User: I have two sequences to learn from.
The target, a Dabb family protein from Undibacterium: MLGHIAAFSHHVLFCLKRPDSSEDRAQLLAALHALAQIEVVRGMHISLPAAPGHDPVVDRNYDLSLLLFFDSIEDEKTYQSHALHQKFIQENAALLGSVRVFDSFSQNSN
The starting binder, a nanobody, numbered straight along its chain: QVQLVESGGGLVQAGGSLRLSCAASGSISNAVLAGWYRQAPGKQRELVAAIFLGTYTKYADSVKGRFTLSRDNAKNTVYLQMNSLKPEDTAVYYCNVDLGGDYWGQGTQVTVSS

This is the structural model for those sequences.
Amino acid sequence: MLGHIAAFSHHVLFCLKRPDSSEDRAQLLAALHALAQIEVVRGMHISLPAAPGHDPVVDRNYDLSLLLFFDSIEDEKTYQSHALHQKFIQENAALLGSVRVFDSFSQNSN
Amino acid sequence: QVQLVESGGGLVQAGGSLRLSCAASGSISNAVLAGWYRQAPGKQRELVAAIFLGTYTKYADSVKGRFTLSRDNAKNTVYLQMNSLKPEDTAVYYCNVDLGGDYWGQGTQVTVSS
């Protein structure tokens, strides 16, 4: 990871409609892992909020995080239109209460 | 709790254009879905265009290439630019937002005359 950083990142923070449902969380997790099959995805990090925080600067208001790395913003567009991504939306959007999306260009020198 | 108010509907000749606006009472940037449905008399409500997960826009096949969905998060507003309008586009157009709940506007009438 540290030695090679892709040019573009796509970071989504998901809130479930039913955050106490272990079944819904498990379904969303499995569906997120399936997105790794999309060939333009260069890196993927799926995570939960870290331990209960007392630090107010740490934003814990989400249930699941998906961080994706791409070689370009054009590759992220290809990801969005991919049949597996459309399937993910079709099958899982009803589980979600809200999303926050952060798209970023790398400022690292290669 | 989000309230949605549509505007921009009206009567237009075939081949003309309209721009629909949906103003939300609060931020919709985090919405799972924001977009437009329509319902013609005697028909079921159908998707016209929607942005899913803030990043993926889907259009009904019947409107692709003619309609453009856009969003201005600073103004809490979703737009539908409708070009090359046809009589079959005549319907009540409803703004729809899914954000912690399913919210609908009251609808705006679009009538396309031949």
Where does the binder sit?

Expert: On a patch made of two target helix stretches, around Gln80 to Phe88 and on to Ala93, beside the strand Gly97 to Val101, with Lys17 in a loop at one edge. In the binder's first loop, the backbone of Asn30 hydrogen-bonds to the backbone of target Val99, and Val32 packs near Gly97. In its second loop, Phe52, Leu53, Thr55 and Tyr56 face the helices and the strand. In its third, Asp98, Leu99 and Gly100 meet Lys17, Ser98 and Gly97. All of this is computed, not measured: a model predicts each interface and scores it, and the changes in binding come from those scores.

User: Round 1 substitutes Asp98Ala and Gly101Asp in the third loop. Asp98 forms a salt bridge with target Lys17; Gly101 has no steady contact. How does the pair fare?

Expert: It scores above the starting design, so both substitutions join the parent. Neither Ala98 nor Asp101 touches the target steadily, and Leu99 loses its packing on Ser98. The backbone of Tyr56 gains a hydrogen bond to Gln80. Losing a salt bridge would not suggest a gain, so the contacts leave this result largely unexplained.

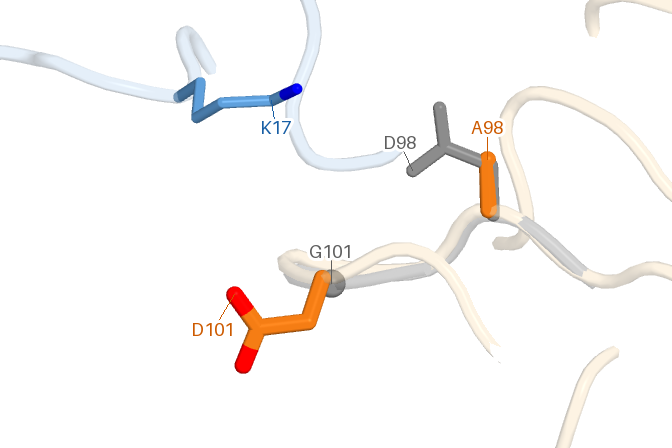
Asp98Ala and Gly101Asp near target Lys17, with the old side chains gray, the new ones orange and the target's residue blue. Dashes in these pictures mark polar contacts in a single prediction; a bond that most other predictions lack is treated as absent in the text.

User: Round 2 takes that parent and makes Thr55Tyr in the second loop and Gly100His in the third. Thr55 packs on target His10, and the backbone of Gly100 hydrogen-bonds to the backbone of Gly97. What happens?

Expert: Another predicted gain, and both substitutions are kept. Tyr55 reaches His10, Gln80, His85 and Val101, and hydrogen-bonds to His85. His100 keeps only the backbone bond to Gly97. Leu99 packs on Ser98 again, while Leu53 leaves Phe88 and Tyr56 gives up its backbone bond to Gln80. The larger, aromatic Tyr55 probably helps by covering more of the target, though the pair was tested together.

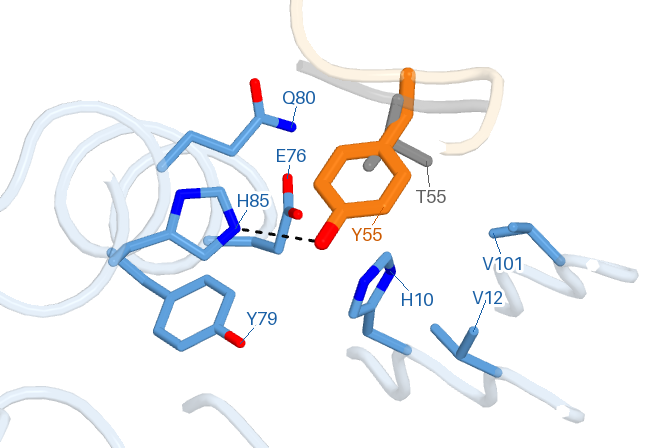
Thr55Tyr beside target His10, Val12, Glu76, Tyr79, Gln80, His85 and Val101.

User: Round 3 is Tyr56Pro with Lys58Ser, both in the second loop. Tyr56 packs on target His85, Gln86 and Ile89 and hydrogen-bonds to Gln86; Lys58 only grazes Gln90. Does the parent change?

Expert: No, this scores far below it. The model no longer settles on a reliable placement for the binder, so there are no new contacts to trust. Proline restricts the backbone and cannot replace tyrosine's side-chain hydrogen bond, which may be part of the trouble, but the loss belongs to the pair.

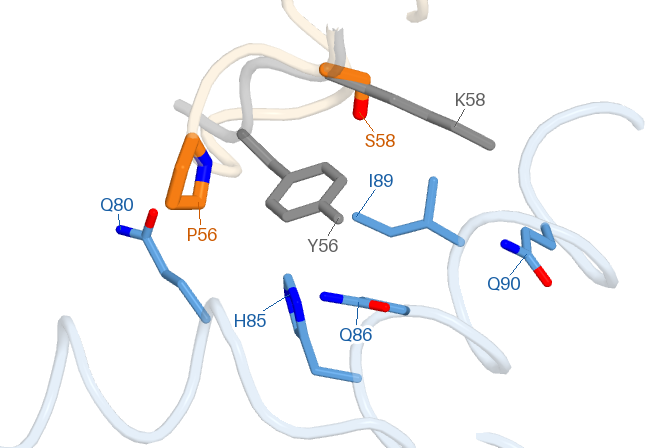
Tyr56Pro and Lys58Ser laid onto the parent's pose, with target Gln80, His85, Gln86, Ile89 and Gln90.

User: Round 4 combines Asn30Asp, Phe52Trp and Tyr55Ser. Asn30 holds Val99 backbone to backbone, Phe52 packs on Ile89, and Tyr55 covers His10, Gln80, His85 and Val101 while bonding to His85. Where does it land?

Expert: Far below the parent, which stays as it was. Again the predicted placement is too uncertain to read contacts from. The trio adds a negative charge at 30 and bulk at 52, and removes a large side chain at 55. Nothing here separates those effects.

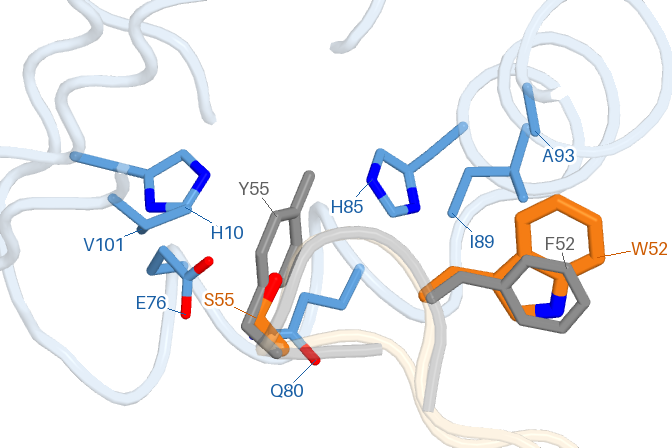
Phe52Trp and Tyr55Ser laid onto the parent's pose, with target His10, Glu76, Gln80, His85, Ile89, Ala93 and Val101.

User: Round 5 is Val32Leu, Leu53Ser and Tyr55Val. Val32 packs on target Ala93, Leu96, Gly97 and Ser98; Leu53 on Ile89 and Val99; Tyr55 is as before. What is the verdict?

Expert: A large predicted loss, so none of the three is carried forward. The binder's position becomes unclear in the model. Serine is small and polar where Leu53 offered a greasy surface to Ile89 and Val99, a plausible contributor, but the other two substitutions may share the blame.

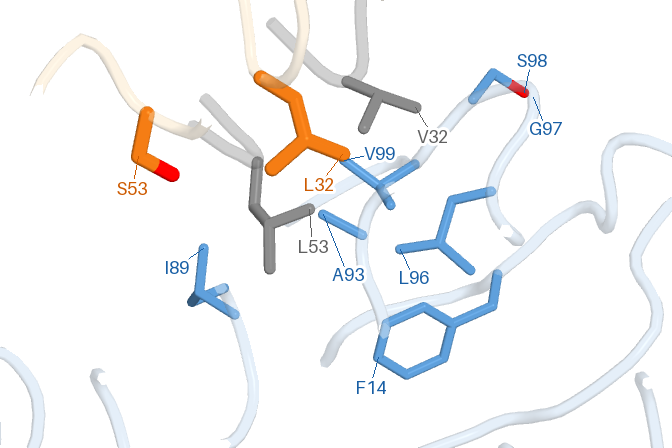
Val32Leu and Leu53Ser near target Phe14, Ile89, Ala93, Leu96, Gly97, Ser98 and Val99.

User: Round 6 stays in the second loop: Leu53Ala, Tyr55Ile and Tyr56Leu. The parent's Leu53 packs on Ile89 and Val99, Tyr55 bonds to His85, and Tyr56 bonds to Gln86. Does a set of nonpolar residues work?

Expert: It scores far below the parent, with no dependable interface. Isoleucine and leucine cannot make the side-chain hydrogen bonds of the two tyrosines, and alanine offers less surface than leucine. Those losses together probably matter, without showing which matters most.

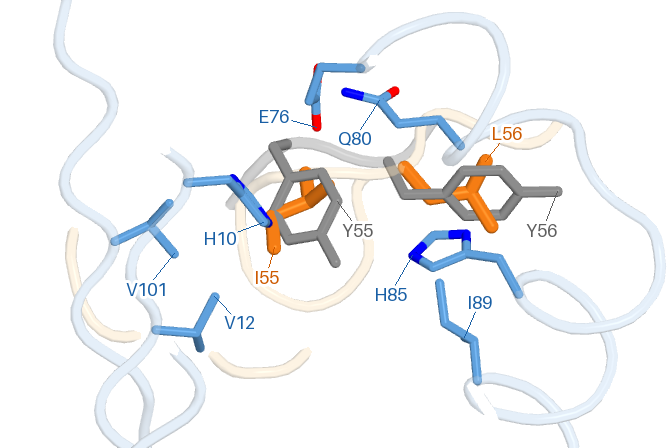
Tyr55Ile and Tyr56Leu laid onto the parent's pose, with target His10, Val12, Glu76, Gln80, His85, Ile89 and Val101.

User: Round 7 pairs Tyr55Phe with Leu99Arg. Tyr55 still packs on His10, Gln80, His85 and Val101 and bonds to His85; Leu99, in the third loop, packs on Ser98. And the result?

Expert: Far below the parent, which again stands. The model cannot place this variant with confidence. Phe55 keeps the ring but loses the hydroxyl, while Arg99 puts a positive charge in place of a greasy side chain. The charge is a likely problem, though the pair does not prove it.

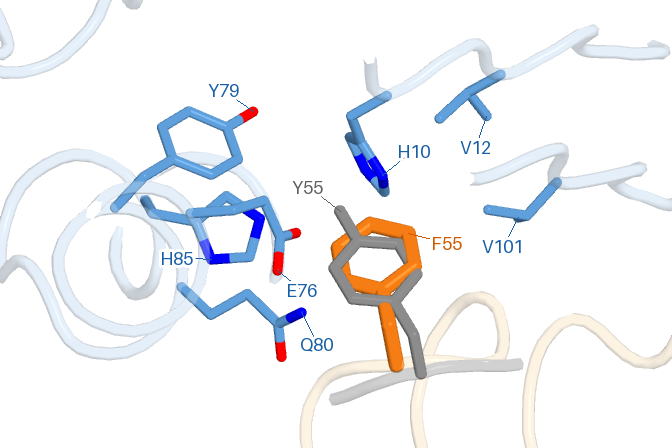
Tyr55Phe beside target His10, Val12, Glu76, Tyr79, Gln80, His85 and Val101.

User: Round 8 is Tyr56Thr and His100Phe. Tyr56 packs on His85, Gln86 and Ile89 and bonds to Gln86; His100 has just its backbone bond to Gly97. Which way does it go?

Expert: It scores above the parent, and both substitutions are carried forward. Phe100 keeps the backbone bond and adds packing on target Lys17, Gly97 and Ser98. Thr56 retains His85 and Ile89 but loses Gln86. Leu53 exchanges Val99 for Phe88. The gain probably owes something to the broad aromatic surface of Phe100, though Thr56 arrived with it.

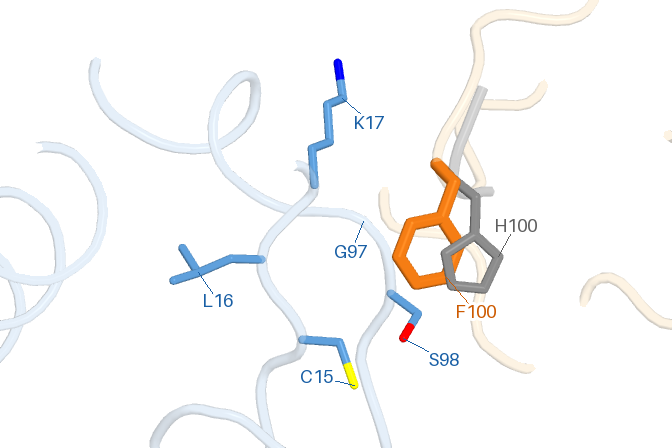
His100Phe near target Cys15, Leu16, Lys17, Gly97 and Ser98.

User: Round 9 makes Ser29Arg and Ala34Val in the first loop, plus Tyr55Thr in the second. Ser29 and Ala34 touch nothing steadily; Tyr55 has its wide packing and its bond to His85. What does the model say?

Expert: A predicted gain, so Arg29, Val34 and Thr55 enter the parent. Arg29 and Val34 still make no steady contact. Thr55 gives up the tyrosine's packing and hydrogen-bonds to Gln80, as Thr56 now does too. Val32 loses Ala93. The contacts do not clearly explain why this scores higher, and the three changes cannot be told apart.

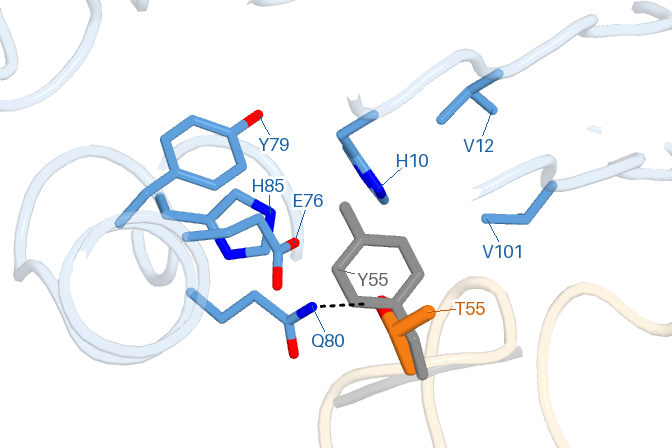
Tyr55Thr beside target His10, Val12, Glu76, Tyr79, Gln80, His85 and Val101.

User: Round 10 tries Val34Ala, Thr56Tyr and Phe100Gly. Val34 is off the target; Thr56 bonds to Gln80 and packs on His85 and Ile89; Phe100 packs on Cys15, Lys17, Gly97 and Ser98 besides its backbone bond. Better or worse?

Expert: Far below the parent, so it is not adopted. Tyr56 packs on Gln86 and Ile89 without the bond to Gln80. Gly100 keeps the backbone bond to Gly97 but has no side chain to pack. Losing that aromatic surface is a likely cause, shared with the other two changes.

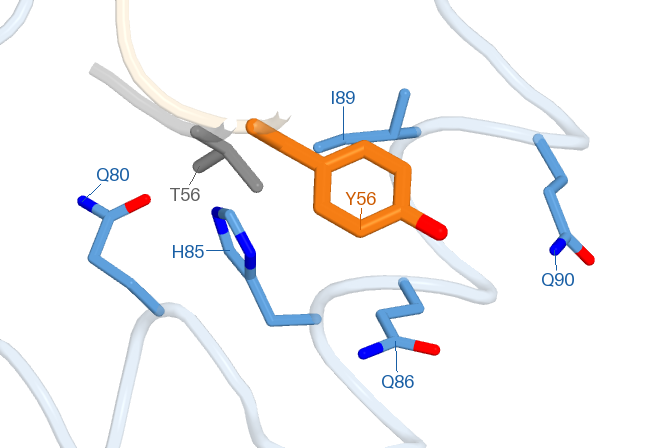
Thr56Tyr near target Gln80, His85, Gln86, Ile89 and Gln90.

User: Round 11 is Phe52Glu with Gly54Ile. Phe52 packs on Ile89, and Gly54 only brushes Val99. Do they help?

Expert: No, the pair scores below the parent, though without the collapse of some rounds. Glu52 still packs on Ile89, and Ile54 gains Val99 and Val101, but Thr56 loses its bond to Gln80. A charged side chain against greasy Ile89 is probably a poor match; added packing at 54 does not rescue the pair.

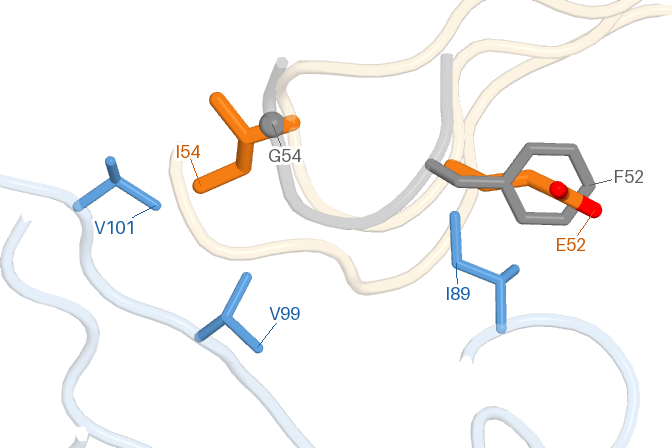
Phe52Glu and Gly54Ile near target Ile89, Val99 and Val101.

User: Round 12 places Gln at 53 and Glu at 99: Leu53Gln and Leu99Glu. Leu53 packs on Phe88 and Ile89, Leu99 on Ser98. What follows?

Expert: A large predicted loss; the parent is unchanged. No trustworthy placement emerges. Both substitutions replace greasy side chains with polar or charged ones, which probably suits these contacts poorly, but their shares are unknown.

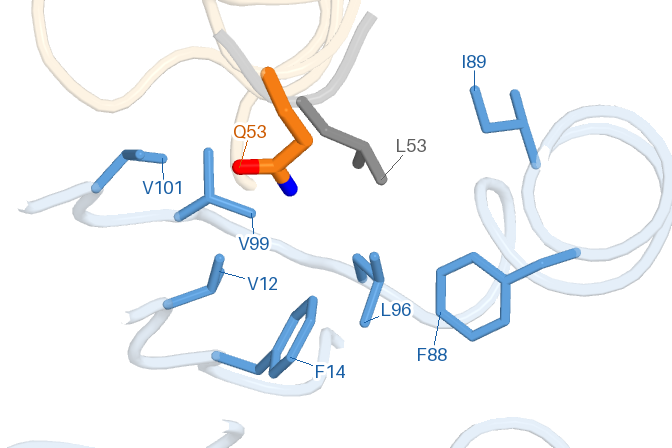
Leu53Gln laid onto the parent's pose, with target Val12, Phe14, Phe88, Ile89, Leu96, Val99 and Val101.

User: Round 13 is Phe52Ile, Ala98Glu and Phe100Gly. Phe52 packs on Ile89, Ala98 grazes Gly97, and Phe100 has its packing and backbone bond. How does this trio score?

Expert: Far below the parent, which stays. Ile52 still packs on Ile89, Glu98 merely grazes Gly97, and Gly100 keeps only the backbone bond. Leu53 also loses Ile89. The missing aromatic surface at 100 is again a reasonable suspect, not an isolated cause.

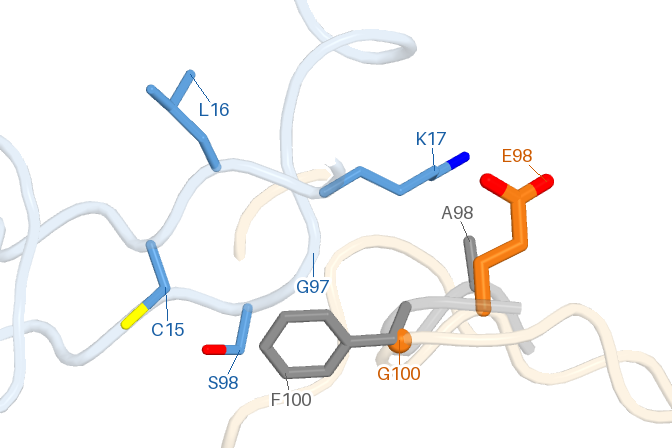
Ala98Glu and Phe100Gly near target Cys15, Leu16, Lys17, Gly97 and Ser98.

User: Round 14 makes Gly54Leu, Thr55Val and Phe100Tyr. Gly54 brushes Val99, Thr55 bonds to Gln80, and Phe100 packs around Lys17 and Gly97. Is this an improvement?

Expert: It scores far below the parent. Leu54 packs on Val99, Arg100 and Val101, while Val55 packs on Gln80 but cannot make threonine's side-chain hydrogen bond. Tyr100 keeps Lys17, Gly97, Ser98 and the backbone bond, but not Cys15. Asn30 stops packing on Val99. The lost polar contact may contribute, though the size of the drop is not explained.

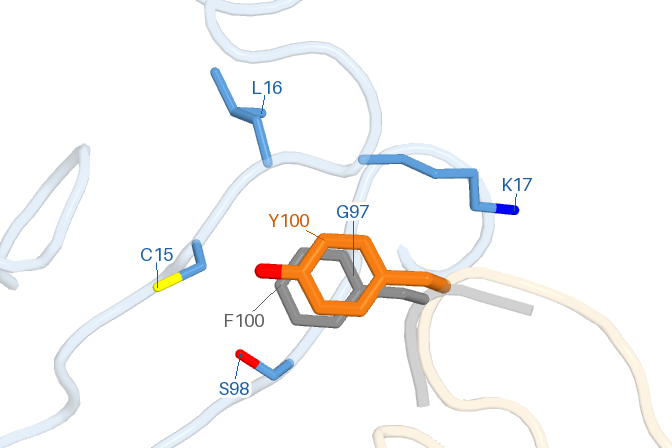
Phe100Tyr near target Cys15, Leu16, Lys17, Gly97 and Ser98.

User: Round 15 is Leu53Thr and Leu99Arg. The parent's Leu53 packs on Phe88 and Ile89, and its Leu99 on Ser98. What is predicted?

Expert: A steep loss, with the binder's placement left uncertain. Threonine is smaller and more polar than leucine, and arginine brings a charge. Less greasy contact is the likely theme, but the pair cannot assign it to one position.

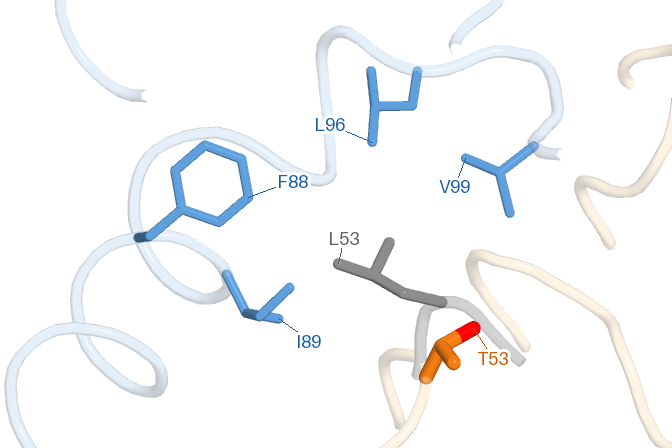
Leu53Thr near target Phe88, Ile89, Leu96 and Val99.

User: Round 16 tests Gly54Gln, Thr55Val and Lys58Arg. Gly54 brushes Val99, Thr55 bonds to Gln80, and Lys58 barely meets Gln86. Do longer side chains pay off?

Expert: The set scores below the parent, so it is left out. Gln54 packs on Val99 and Val101 and its side chain bonds to Val99's backbone. Arg58 bonds to Gln86, and Asn30 gains packing on Arg100. Val55 packs on Gln80 but loses the hydrogen bond, a possible cost. Otherwise the added contacts do not explain the drop.

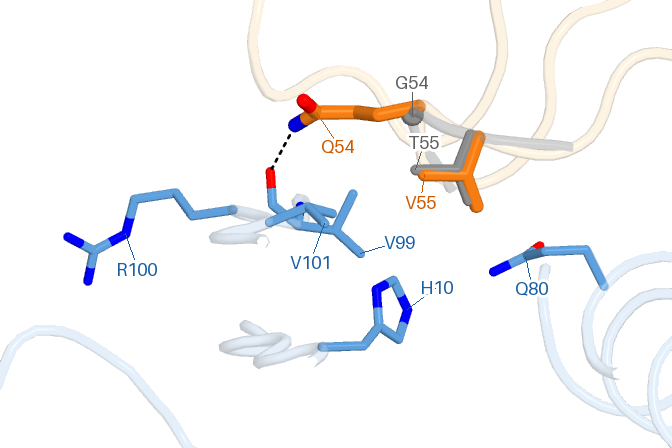
Gly54Gln and Thr55Val near target His10, Gln80, Val99, Arg100 and Val101.

User: Round 17 is Leu53Met and Thr55Phe. Leu53 packs on Phe88 and Ile89; Thr55 bonds to Gln80. Where does it finish?

Expert: Below the parent, which is retained. Met53 packs on Phe14, Phe88 and Leu96 but not Ile89. Phe55 covers His10, Gln80, His85 and Val101 but cannot hydrogen-bond through its side chain, and Thr56 also loses Gln80. Losing those polar links may outweigh the extra packing.

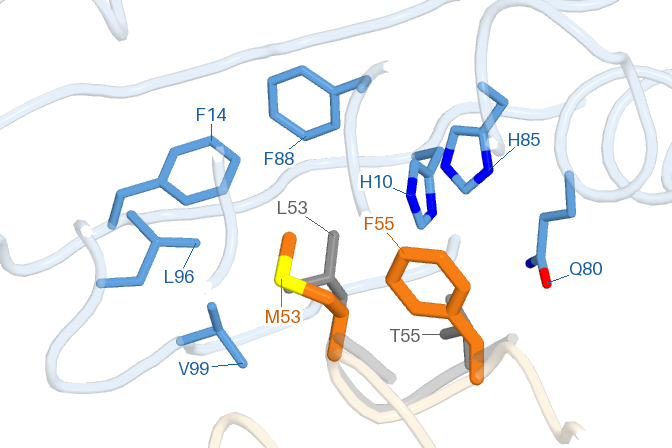
Leu53Met and Thr55Phe near target His10, Phe14, Gln80, His85, Phe88, Leu96 and Val99.

User: So which design stands at the end?

Expert: The one from round 9. It scores far above the start and has a confident predicted interface. It carries Arg29, Val34, Thr56, Ala98, Phe100 and Asp101; position 55 is back to its original threonine.
The final binder: QVQLVESGGGLVQAGGSLRLSCAASGSIRNAVLVGWYRQAPGKQRELVAAIFLGTTTKYADSVKGRFTLSRDNAKNTVYLQMNSLKPEDTAVYYCNVALFDDYWGQGTQVTVSS

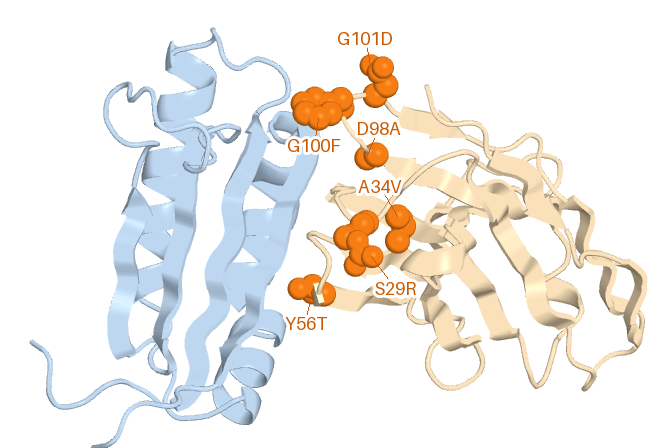
The whole final complex, with the target pale blue, the binder pale orange and the side chains that differ from the start shown as orange spheres.

User: What does this target want from a binder?

Expert: The predictions favor a greasy core with a few polar links. Keep Leu53 against Phe88 and Ile89: Ser, Ala, Gln, Thr and Met all appear in lower-scoring sets. Keep Leu99 on Ser98, and avoid charge there, since both Arg and Glu accompany large losses. Phe52 suits Ile89; Trp, Glu and Ile bring no gain in their combinations.

At 100, favor Phe, which packs around Lys17 and Gly97 while its backbone holds Gly97. Gly and Tyr both accompany large drops from the later parent. At 55 and 56, threonines that hydrogen-bond to Gln80 belong to the best design, although Tyr55 also served in an earlier parent. Leave Gly54 small: Ile, Leu and Gln add contacts there, yet every set containing them scores lower.

Keep Val32 near Gly97 and Asn30's backbone link to Val99, with less certainty, as each was changed only once and in company. The salt bridge from Asp98 to Lys17 looks dispensable. Almost every lesson comes from combined substitutions, so treat these as preferences to test one at a time, and don't take more contacts to mean better predicted binding.